The starting design is a 68-residue minibinder that rests its second helix, part of its third and its C-terminal loop against a thioredoxin-like fold domain-containing protein from Campylobacterales. All structures and binding outcomes here are computed predictions of the interface, and none has been checked by experiment.

Target sequence, possibly one domain of the full protein: MSKITAKAFFLAALLQTFVTAGEINLDIFAKTALKTNRHLFVFLHKTDCGYCESMIEFTLDDDRVKPLVKKKFVFAHINIRENDRVVYKGFEGSARAFAKEIGYDFYPTSIFFDGKNEIVYAAPGYQDEDRFYAILNYVDTKAYERIDFETFKKRFWQRRQKNDK

Starting binder: MSLSEQFSSEQLREMIEARWEAAQTDAGAAVELYQILAALIEKEPPSPELKELIRKTKEVFGIEFPGD

Structure prediction before any mutation:
Amino acid sequence: MSKITAKAFFLAALLQTFVTAGEINLDIFAKTALKTNRHLFVFLHKTDCGYCESMIEFTLDDDRVKPLVKKKFVFAHINIRENDRVVYKGFEGSARAFAKEIGYDFYPTSIFFDGKNEIVYAAPGYQDEDRFYAILNYVDTKAYERIDFETFKKRFWQRRQKNDK
Amino acid sequence: MSLSEQFSSEQLREMIEARWEAAQTDAGAAVELYQILAALIEKEPPSPELKELIRKTKEVFGIEFPGD
């Protein structure tokens, strides 16, 4: 029993690194997030999108953002021009059709899901490093269950000002 | 029923205008504005007025719509 469970868990972790060409299965990603006490982070973008490229190059590569994403999120990078197939809660279709299905056919958009594959927060448009770091903490701490993001952000930065002294 | 089926182009433009200020500081209002604009884009043929609205939205909010 335990050996089979450990092998299945280990194989599921390895499958994160071997997504088949043309398919992104968000139901599998959400199950992985649940098992590892993380959230699913979907970054929706497209080719020839200056704000998308700026987020990828600066925001997602930031020294605070990048390690937090790696540690606390299962990350799915979805390009509507390149990803042919997305699976999500009975939906199957192209990445653009998926974006339309969930109501976010505008780019870039950062979408966060819980372990039940339900959307818990969405941040459309370009986000700079400071704002995105606050968004990641808002999601990671599950503060979305209690307060709105703008209230969280104000408190988050006030607390950090005090701790910097 | 989709927003483009429920509302006229004039109604969709009024809904965008009504949300413009709030969308600059509230994520929920921003999502609504972008969804309404996406519906307007789907409903109308390209025009200089629509292109200008898209351009202004991109400039103010850092958001792009599929062009193809």

On the binder's second helix, Val31, Tyr34 and Gln35 cover a patch formed by the target's Gly103, Tyr104, Phe106 and Pro124. Lys58, on the third helix, meets target Tyr51. The loop from Gly62 to Pro66 then runs along the surface, making backbone hydrogen bonds with target Tyr126 and Tyr107. Each mutant is made from the best design so far, the incumbent, and compared with it.

The first mutant combines p.Ile63Met and p.Phe65Tyr in the loop. Ile63 lies against target Phe106, Tyr107, Pro124 and Gly125, while Phe65 also leans on Phe106. Computed binding goes down. The mutant cannot be placed reliably on the target. A more flexible chain or an added hydroxyl may suit this hydrophobic patch less well, but the effects cannot be separated.

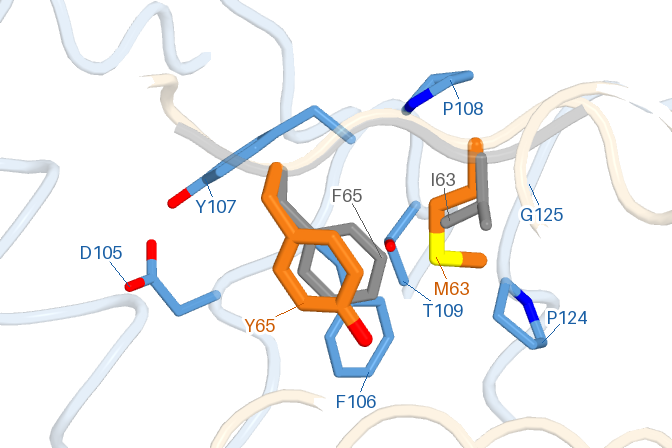
Mutations p.Ile63Met and p.Phe65Tyr near target Phe106, Tyr107 and Pro124, with old side chains gray, new ones orange and target residues blue. In every panel, a dashed line is a polar contact in that particular model; the description keeps to bonds found in a majority of the models.

Next, p.Glu64Arg replaces a loop glutamate that forms a salt bridge with target Lys46, touches Cys49 and Tyr51, and hydrogen-bonds to the backbones of Gly50, Tyr51 and Tyr107. Computed binding falls sharply, and no dependable arrangement emerges. Reversing the charge probably turns attraction to Lys46 into repulsion.

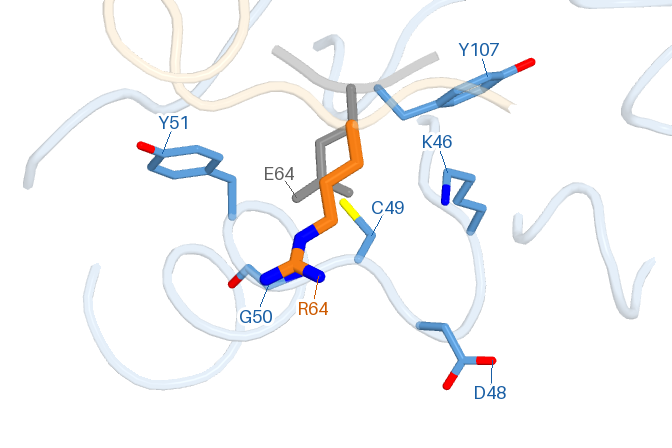
Mutation p.Glu64Arg overlaid on the incumbent's pose, with target Lys46, Cys49 and Tyr51.

The pair p.Glu64Tyr and p.Pro66Lys changes that same glutamate along with a proline that rests on target Arg96, Asp105 and Tyr107. The result is a steep drop in computed binding, with the binder's placement uncertain. Losing the salt bridge could be responsible, as could bringing a positive lysine toward Arg96.

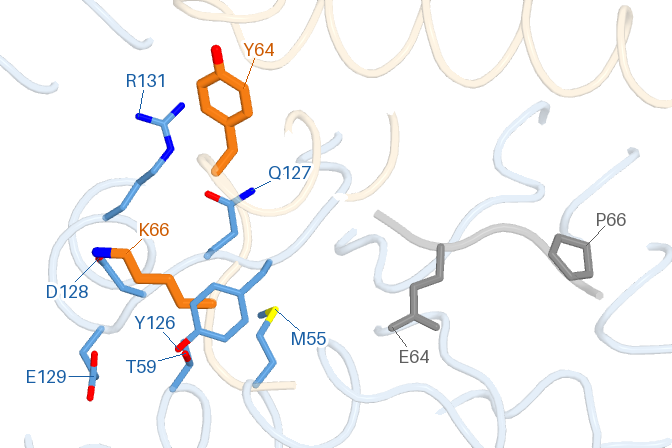
Mutations p.Glu64Tyr and p.Pro66Lys overlaid on the incumbent's pose, with target Met55, Tyr126 and Asp128.

With p.Glu64Phe, only the glutamate beside target Lys46 and Cys49 changes. Computed binding again goes far down. There is no trustworthy structure to inspect, but a phenyl ring cannot reproduce the carboxylate's polar contacts and may be too bulky for the site.

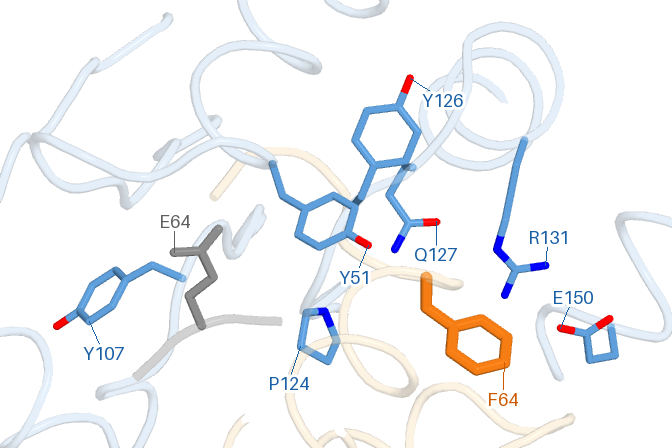
Mutation p.Glu64Phe overlaid on the incumbent's pose, with target Tyr51, Tyr107 and Tyr126.

On the third helix, p.Lys58Leu alters a residue that lies against target Tyr51 and hydrogen-bonds to it through its own backbone. Computed binding drops a long way, leaving no clear docking position. Leucine retains the backbone group, so the cause may lie in lysine's reach or charge, although the contacts do not settle this.

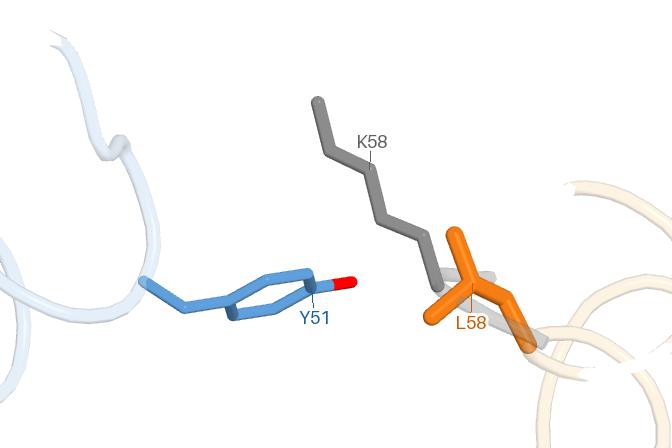
Mutation p.Lys58Leu overlaid on the incumbent's pose, with target Tyr51.

Back in the loop, p.Phe65Tyr and p.Pro66Trp change the ring touching target Phe106 and the proline touching Arg96, Asp105 and Tyr107. Together they send computed binding sharply down. The new contacts cannot be read with confidence. The added hydroxyl, the larger ring or the loss of proline's rigidity might each unsettle the loop.

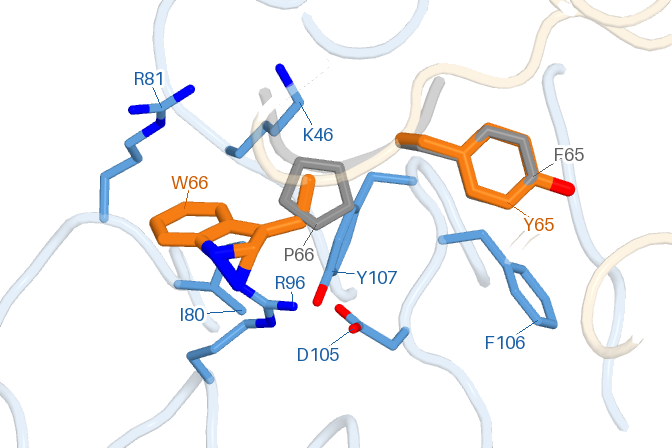
Mutations p.Phe65Tyr and p.Pro66Trp near target Arg96, Asp105, Phe106 and Tyr107.

On the second helix, p.Gln35Arg replaces a glutamine that hydrogen-bonds to the backbone of target Gly103 and touches Phe106. Computed binding goes up, and this mutant becomes the incumbent. Arginine keeps those interactions and also settles against Gly103. Its long side chain, tipped with hydrogen-bond donors, probably reaches the backbone carbonyls here more comfortably.

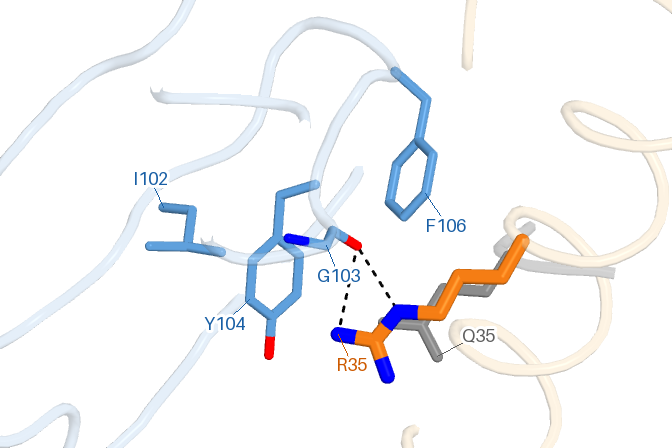
Mutation p.Gln35Arg beside target Ile102, Gly103, Tyr104 and Phe106.

With Arg35 in place, p.Phe65Ile swaps the loop's aromatic contact with target Phe106 for a branched aliphatic one. Down goes computed binding. Isoleucine only grazes Phe106, Arg35 loses its own contact with that ring, and Glu64 loses its hydrogen bonds to target Gly50 and Tyr51. New contacts from Ala27 to target Tyr121 and from Arg35 to target Ile102 do not compensate. The phenylalanine seems to help seat the whole loop.

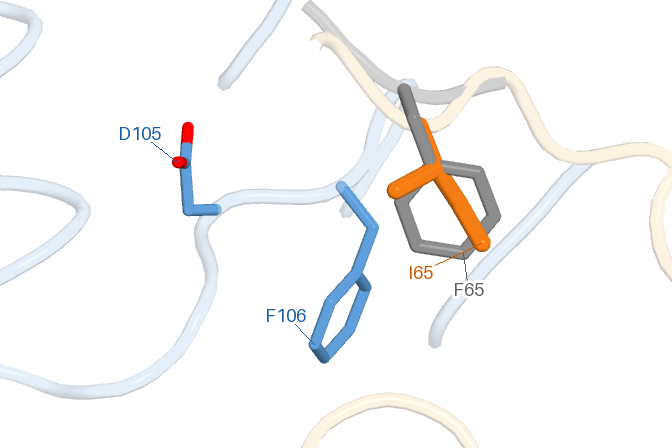
Mutation p.Phe65Ile beside target Asp105 and Phe106.

The next mutant joins p.Ala27Gly, at a second-helix position with no steady target contact, to p.Pro66Asp. In this incumbent, Pro66 touches target Arg96, Asp105 and Tyr107, and its backbone hydrogen-bonds to Arg81. Computed binding falls steeply. Gly27 brushes target Ala122 and Pro124. Asp66 touches target Ile80 and forms a salt bridge with Arg96, but sits close to the negative Asp105, and packing around Phe106 and Tyr51 shifts. Repulsion and a looser loop may outweigh the salt bridge, though neither mutation is tested alone.

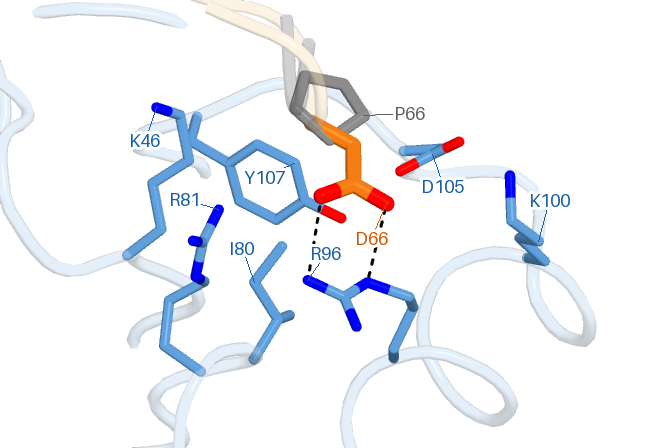
Mutation p.Pro66Asp among target Ile80, Arg81, Arg96 and Asp105.

In p.Phe61Glu, an acid replaces a third-helix ring that only skims target Gly125 and Tyr126. A large loss of computed binding follows, with no reliable placement. Such light contacts do not explain it. Perhaps the phenylalanine supports the binder's own structure where the helix gives way to the loop.

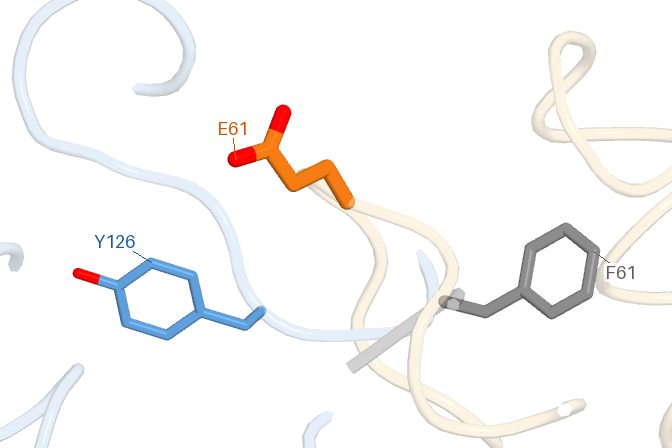
Mutation p.Phe61Glu overlaid on the incumbent's pose, with target Tyr126.

Now p.Ala27Gly returns alongside p.Tyr34Leu, both on the second helix. Ala27 has no regular partner, while Tyr34 sits on target Phe106 and Pro124. Computed binding rises, and both mutations join Arg35 in the incumbent. Leu34 keeps the tyrosine's partners and Gly27 lightly touches Pro124. Meanwhile, Lys58 stops packing against target Tyr51, and Ile63 leaves target Phe106 and Tyr107. Smaller residues may let the helix sit more snugly, but the credit belongs to the pair.

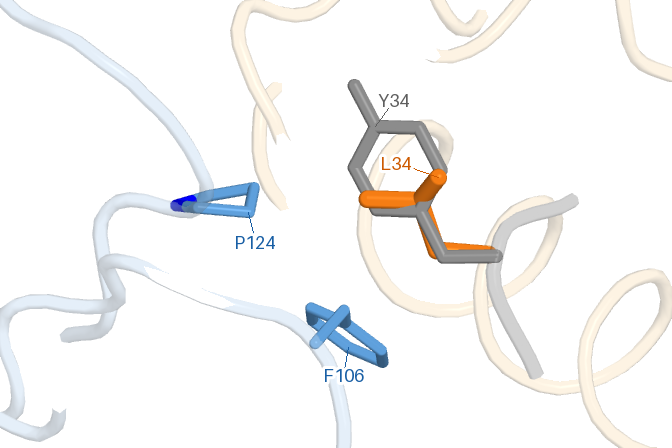
Mutation p.Tyr34Leu against target Phe106 and Pro124.

The mutation p.Arg35Tyr replaces an arginine that now hydrogen-bonds to the backbones of target Ile102 and Gly103 and lies against Gly103 and Phe106. Computed binding goes down. Tyrosine preserves everything except the Ile102 bond, and binder residues 27, 30 and 31 even gain contacts. This suggests that arginine's ability to span neighboring carbonyls, or its charge, matters more than the extra packing.

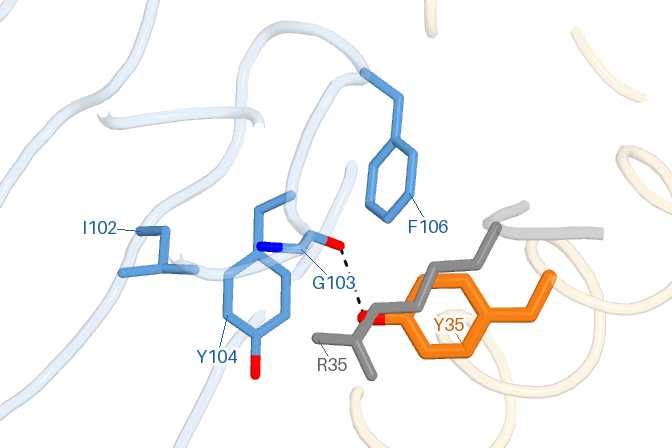
Mutation p.Arg35Tyr beside target Ile102, Gly103 and Phe106.

Next comes p.Glu64Met. In the current incumbent, Glu64 only touches target Cys49 and pairs backbone to backbone with Tyr107. Computed binding holds about level, so the glutamate stays. Methionine makes the same contacts, and Ala30 gains one with target Pro124. With the Lys46 salt bridge already absent, a flexible, unbranched neutral chain can apparently stand in. The earlier substitutions here were made when glutamate had more to lose.

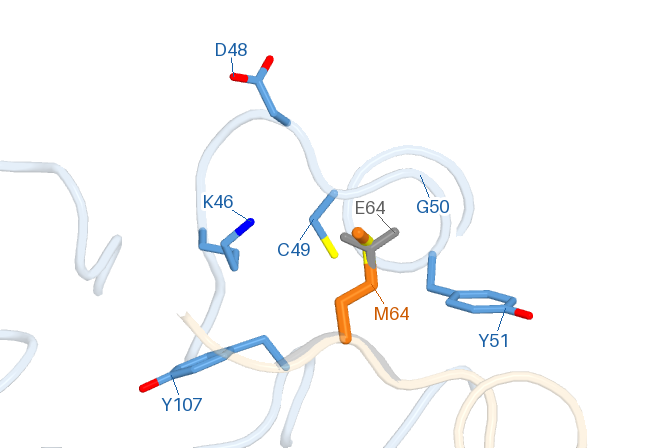
Mutation p.Glu64Met near target Lys46, Cys49 and Tyr107.

Combining p.Arg35Gln with p.Pro66Trp changes both the arginine at target Ile102, Gly103 and Phe106 and the proline at Arg81, Arg96, Asp105 and Tyr107. This lowers computed binding. Gln35 lacks the Ile102 bond and the packing against Gly103. Trp66 keeps the backbone bond to Arg81 and lies against Ile80, Arg81 and Arg96, but gives up Asp105 and Tyr107. Glutamine has already fared less well than arginine, so the tryptophan's share is unclear.

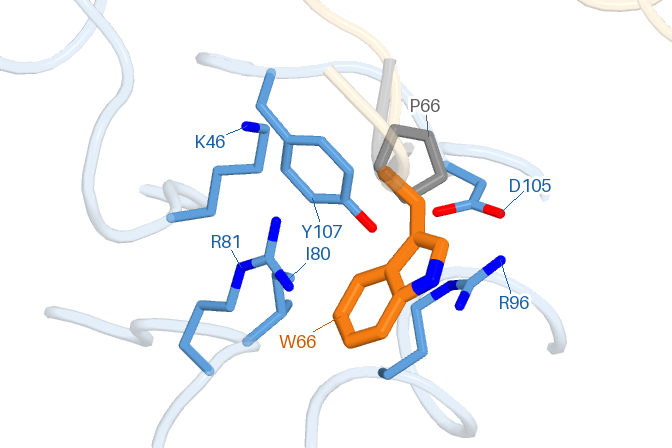
Mutation p.Pro66Trp among target Ile80, Arg81, Arg96 and Tyr107.

On the second helix, p.Val31Phe enlarges a residue that touches target Tyr104 and Pro124. Computed binding is essentially unchanged, and valine is retained. The ring reaches further, adding target Thr109, Ala122 and Ala123, while Leu34 loses contact with Pro124. The gain and the loss may cancel.

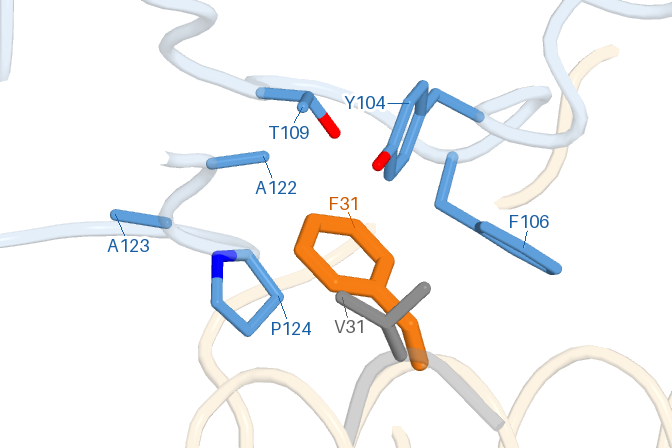
Mutation p.Val31Phe among target Tyr104, Thr109, Ala122, Ala123 and Pro124.

With p.Glu64Ile, a branched side chain takes the loop position that touches target Cys49 and pairs with the Tyr107 backbone. Computed binding declines. Those contacts survive, Ile64 adds one with target Lys46, and Ile63 regains Tyr107, so the contacts offer no explanation. Since methionine is tolerated, branching next to the backbone may be what suits this loop poorly.

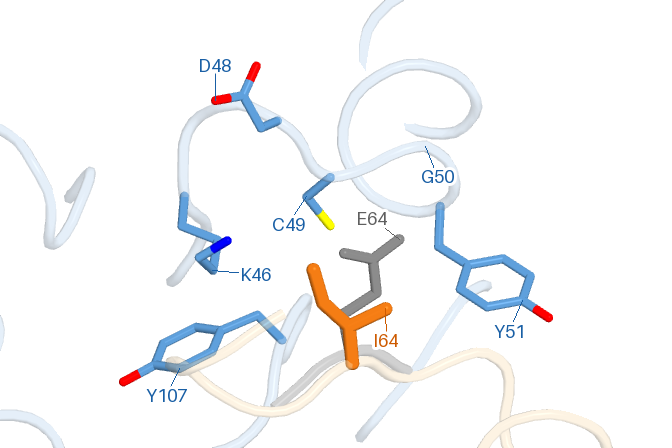
Mutation p.Glu64Ile near target Lys46, Cys49 and Tyr107.

On the first helix, p.Thr25Glu changes a threonine in glancing contact with target Glu150. Computed binding goes up, making this the new incumbent. Glu25 rests against Glu150 despite their like charges, and its backbone hydrogen-bonds to target Arg131. The Gly27 backbone also bonds to target Tyr121, and Ala30 meets Pro124. The benefit probably comes from better seating of this end of the binder, enough to offset any repulsion.

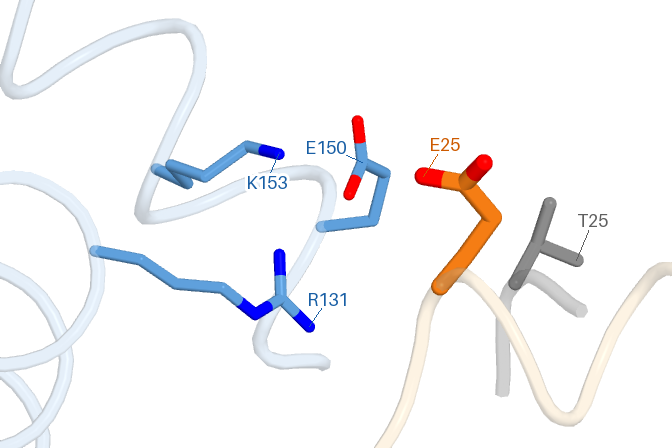
Mutation p.Thr25Glu near target Arg131, Glu150 and Lys153.

Also on the first helix, p.Arg19Asn replaces a residue with no lasting target contact. Computed binding goes down, so the arginine stays. Asparagine makes no steady contact either, leaving the result unexplained by the interface. It is a poorer helix former and may weaken the binder's fold.

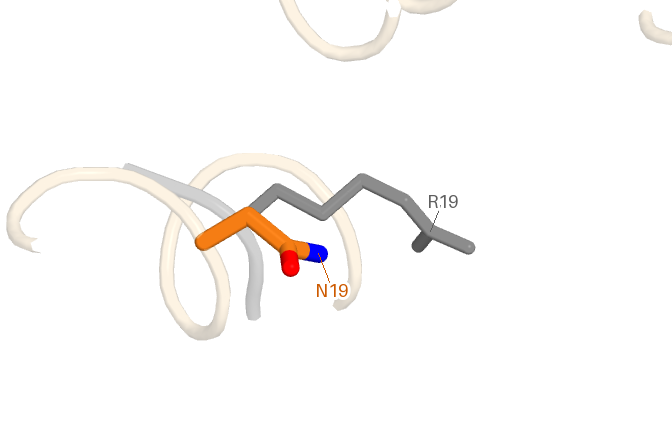
Mutation p.Arg19Asn, with no target residue close enough to draw.

The best design overall carries p.Thr25Glu, p.Ala27Gly, p.Tyr34Leu and p.Gln35Arg, and its computed binding is far above that of the start, with a confidently predicted interface.

Its sequence: MSLSEQFSSEQLREMIEARWEAAQEDGGAAVELLRILAALIEKEPPSPELKELIRKTKEVFGIEFPGD

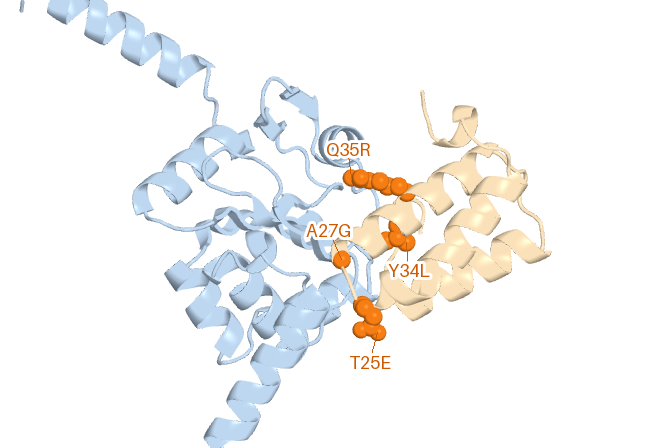
The whole final complex, with the target pale blue, the binder pale orange and side chains that differ from the start as orange spheres.

For this target, the predictions favor a helix that lays compact hydrophobic residues over Tyr104, Phe106 and Pro124. The binder's Ala30, Val31 and Leu34 do that job, with Leu34 and Gly27 favored as a pair, and a larger ring at position 31 brings no net gain. Polar contacts flank the patch. At one end, arginine at position 35 outperforms glutamine and tyrosine against the target backbone at Ile102 and Gly103. At the other, the backbones of Glu25 and Gly27 bond to target Arg131 and Tyr121.

The predictions also favor a loop whose backbone pairs with target Tyr126 and Tyr107 through binder positions 62 and 64. Position 64 does best with a flexible, unbranched chain such as glutamate or methionine, and less well with arginine, aromatic rings or isoleucine in the designs where they are tried. Phenylalanine is preferred at 65, against target Phe106. Pro66 is worth keeping against target Arg96, Asp105 and Tyr107, although it is only ever replaced alongside another mutation. Leucine at 58, glutamate at 61 and asparagine at 19 are best avoided, and the latter two show that even a residue with little or no target contact can matter to predicted binding.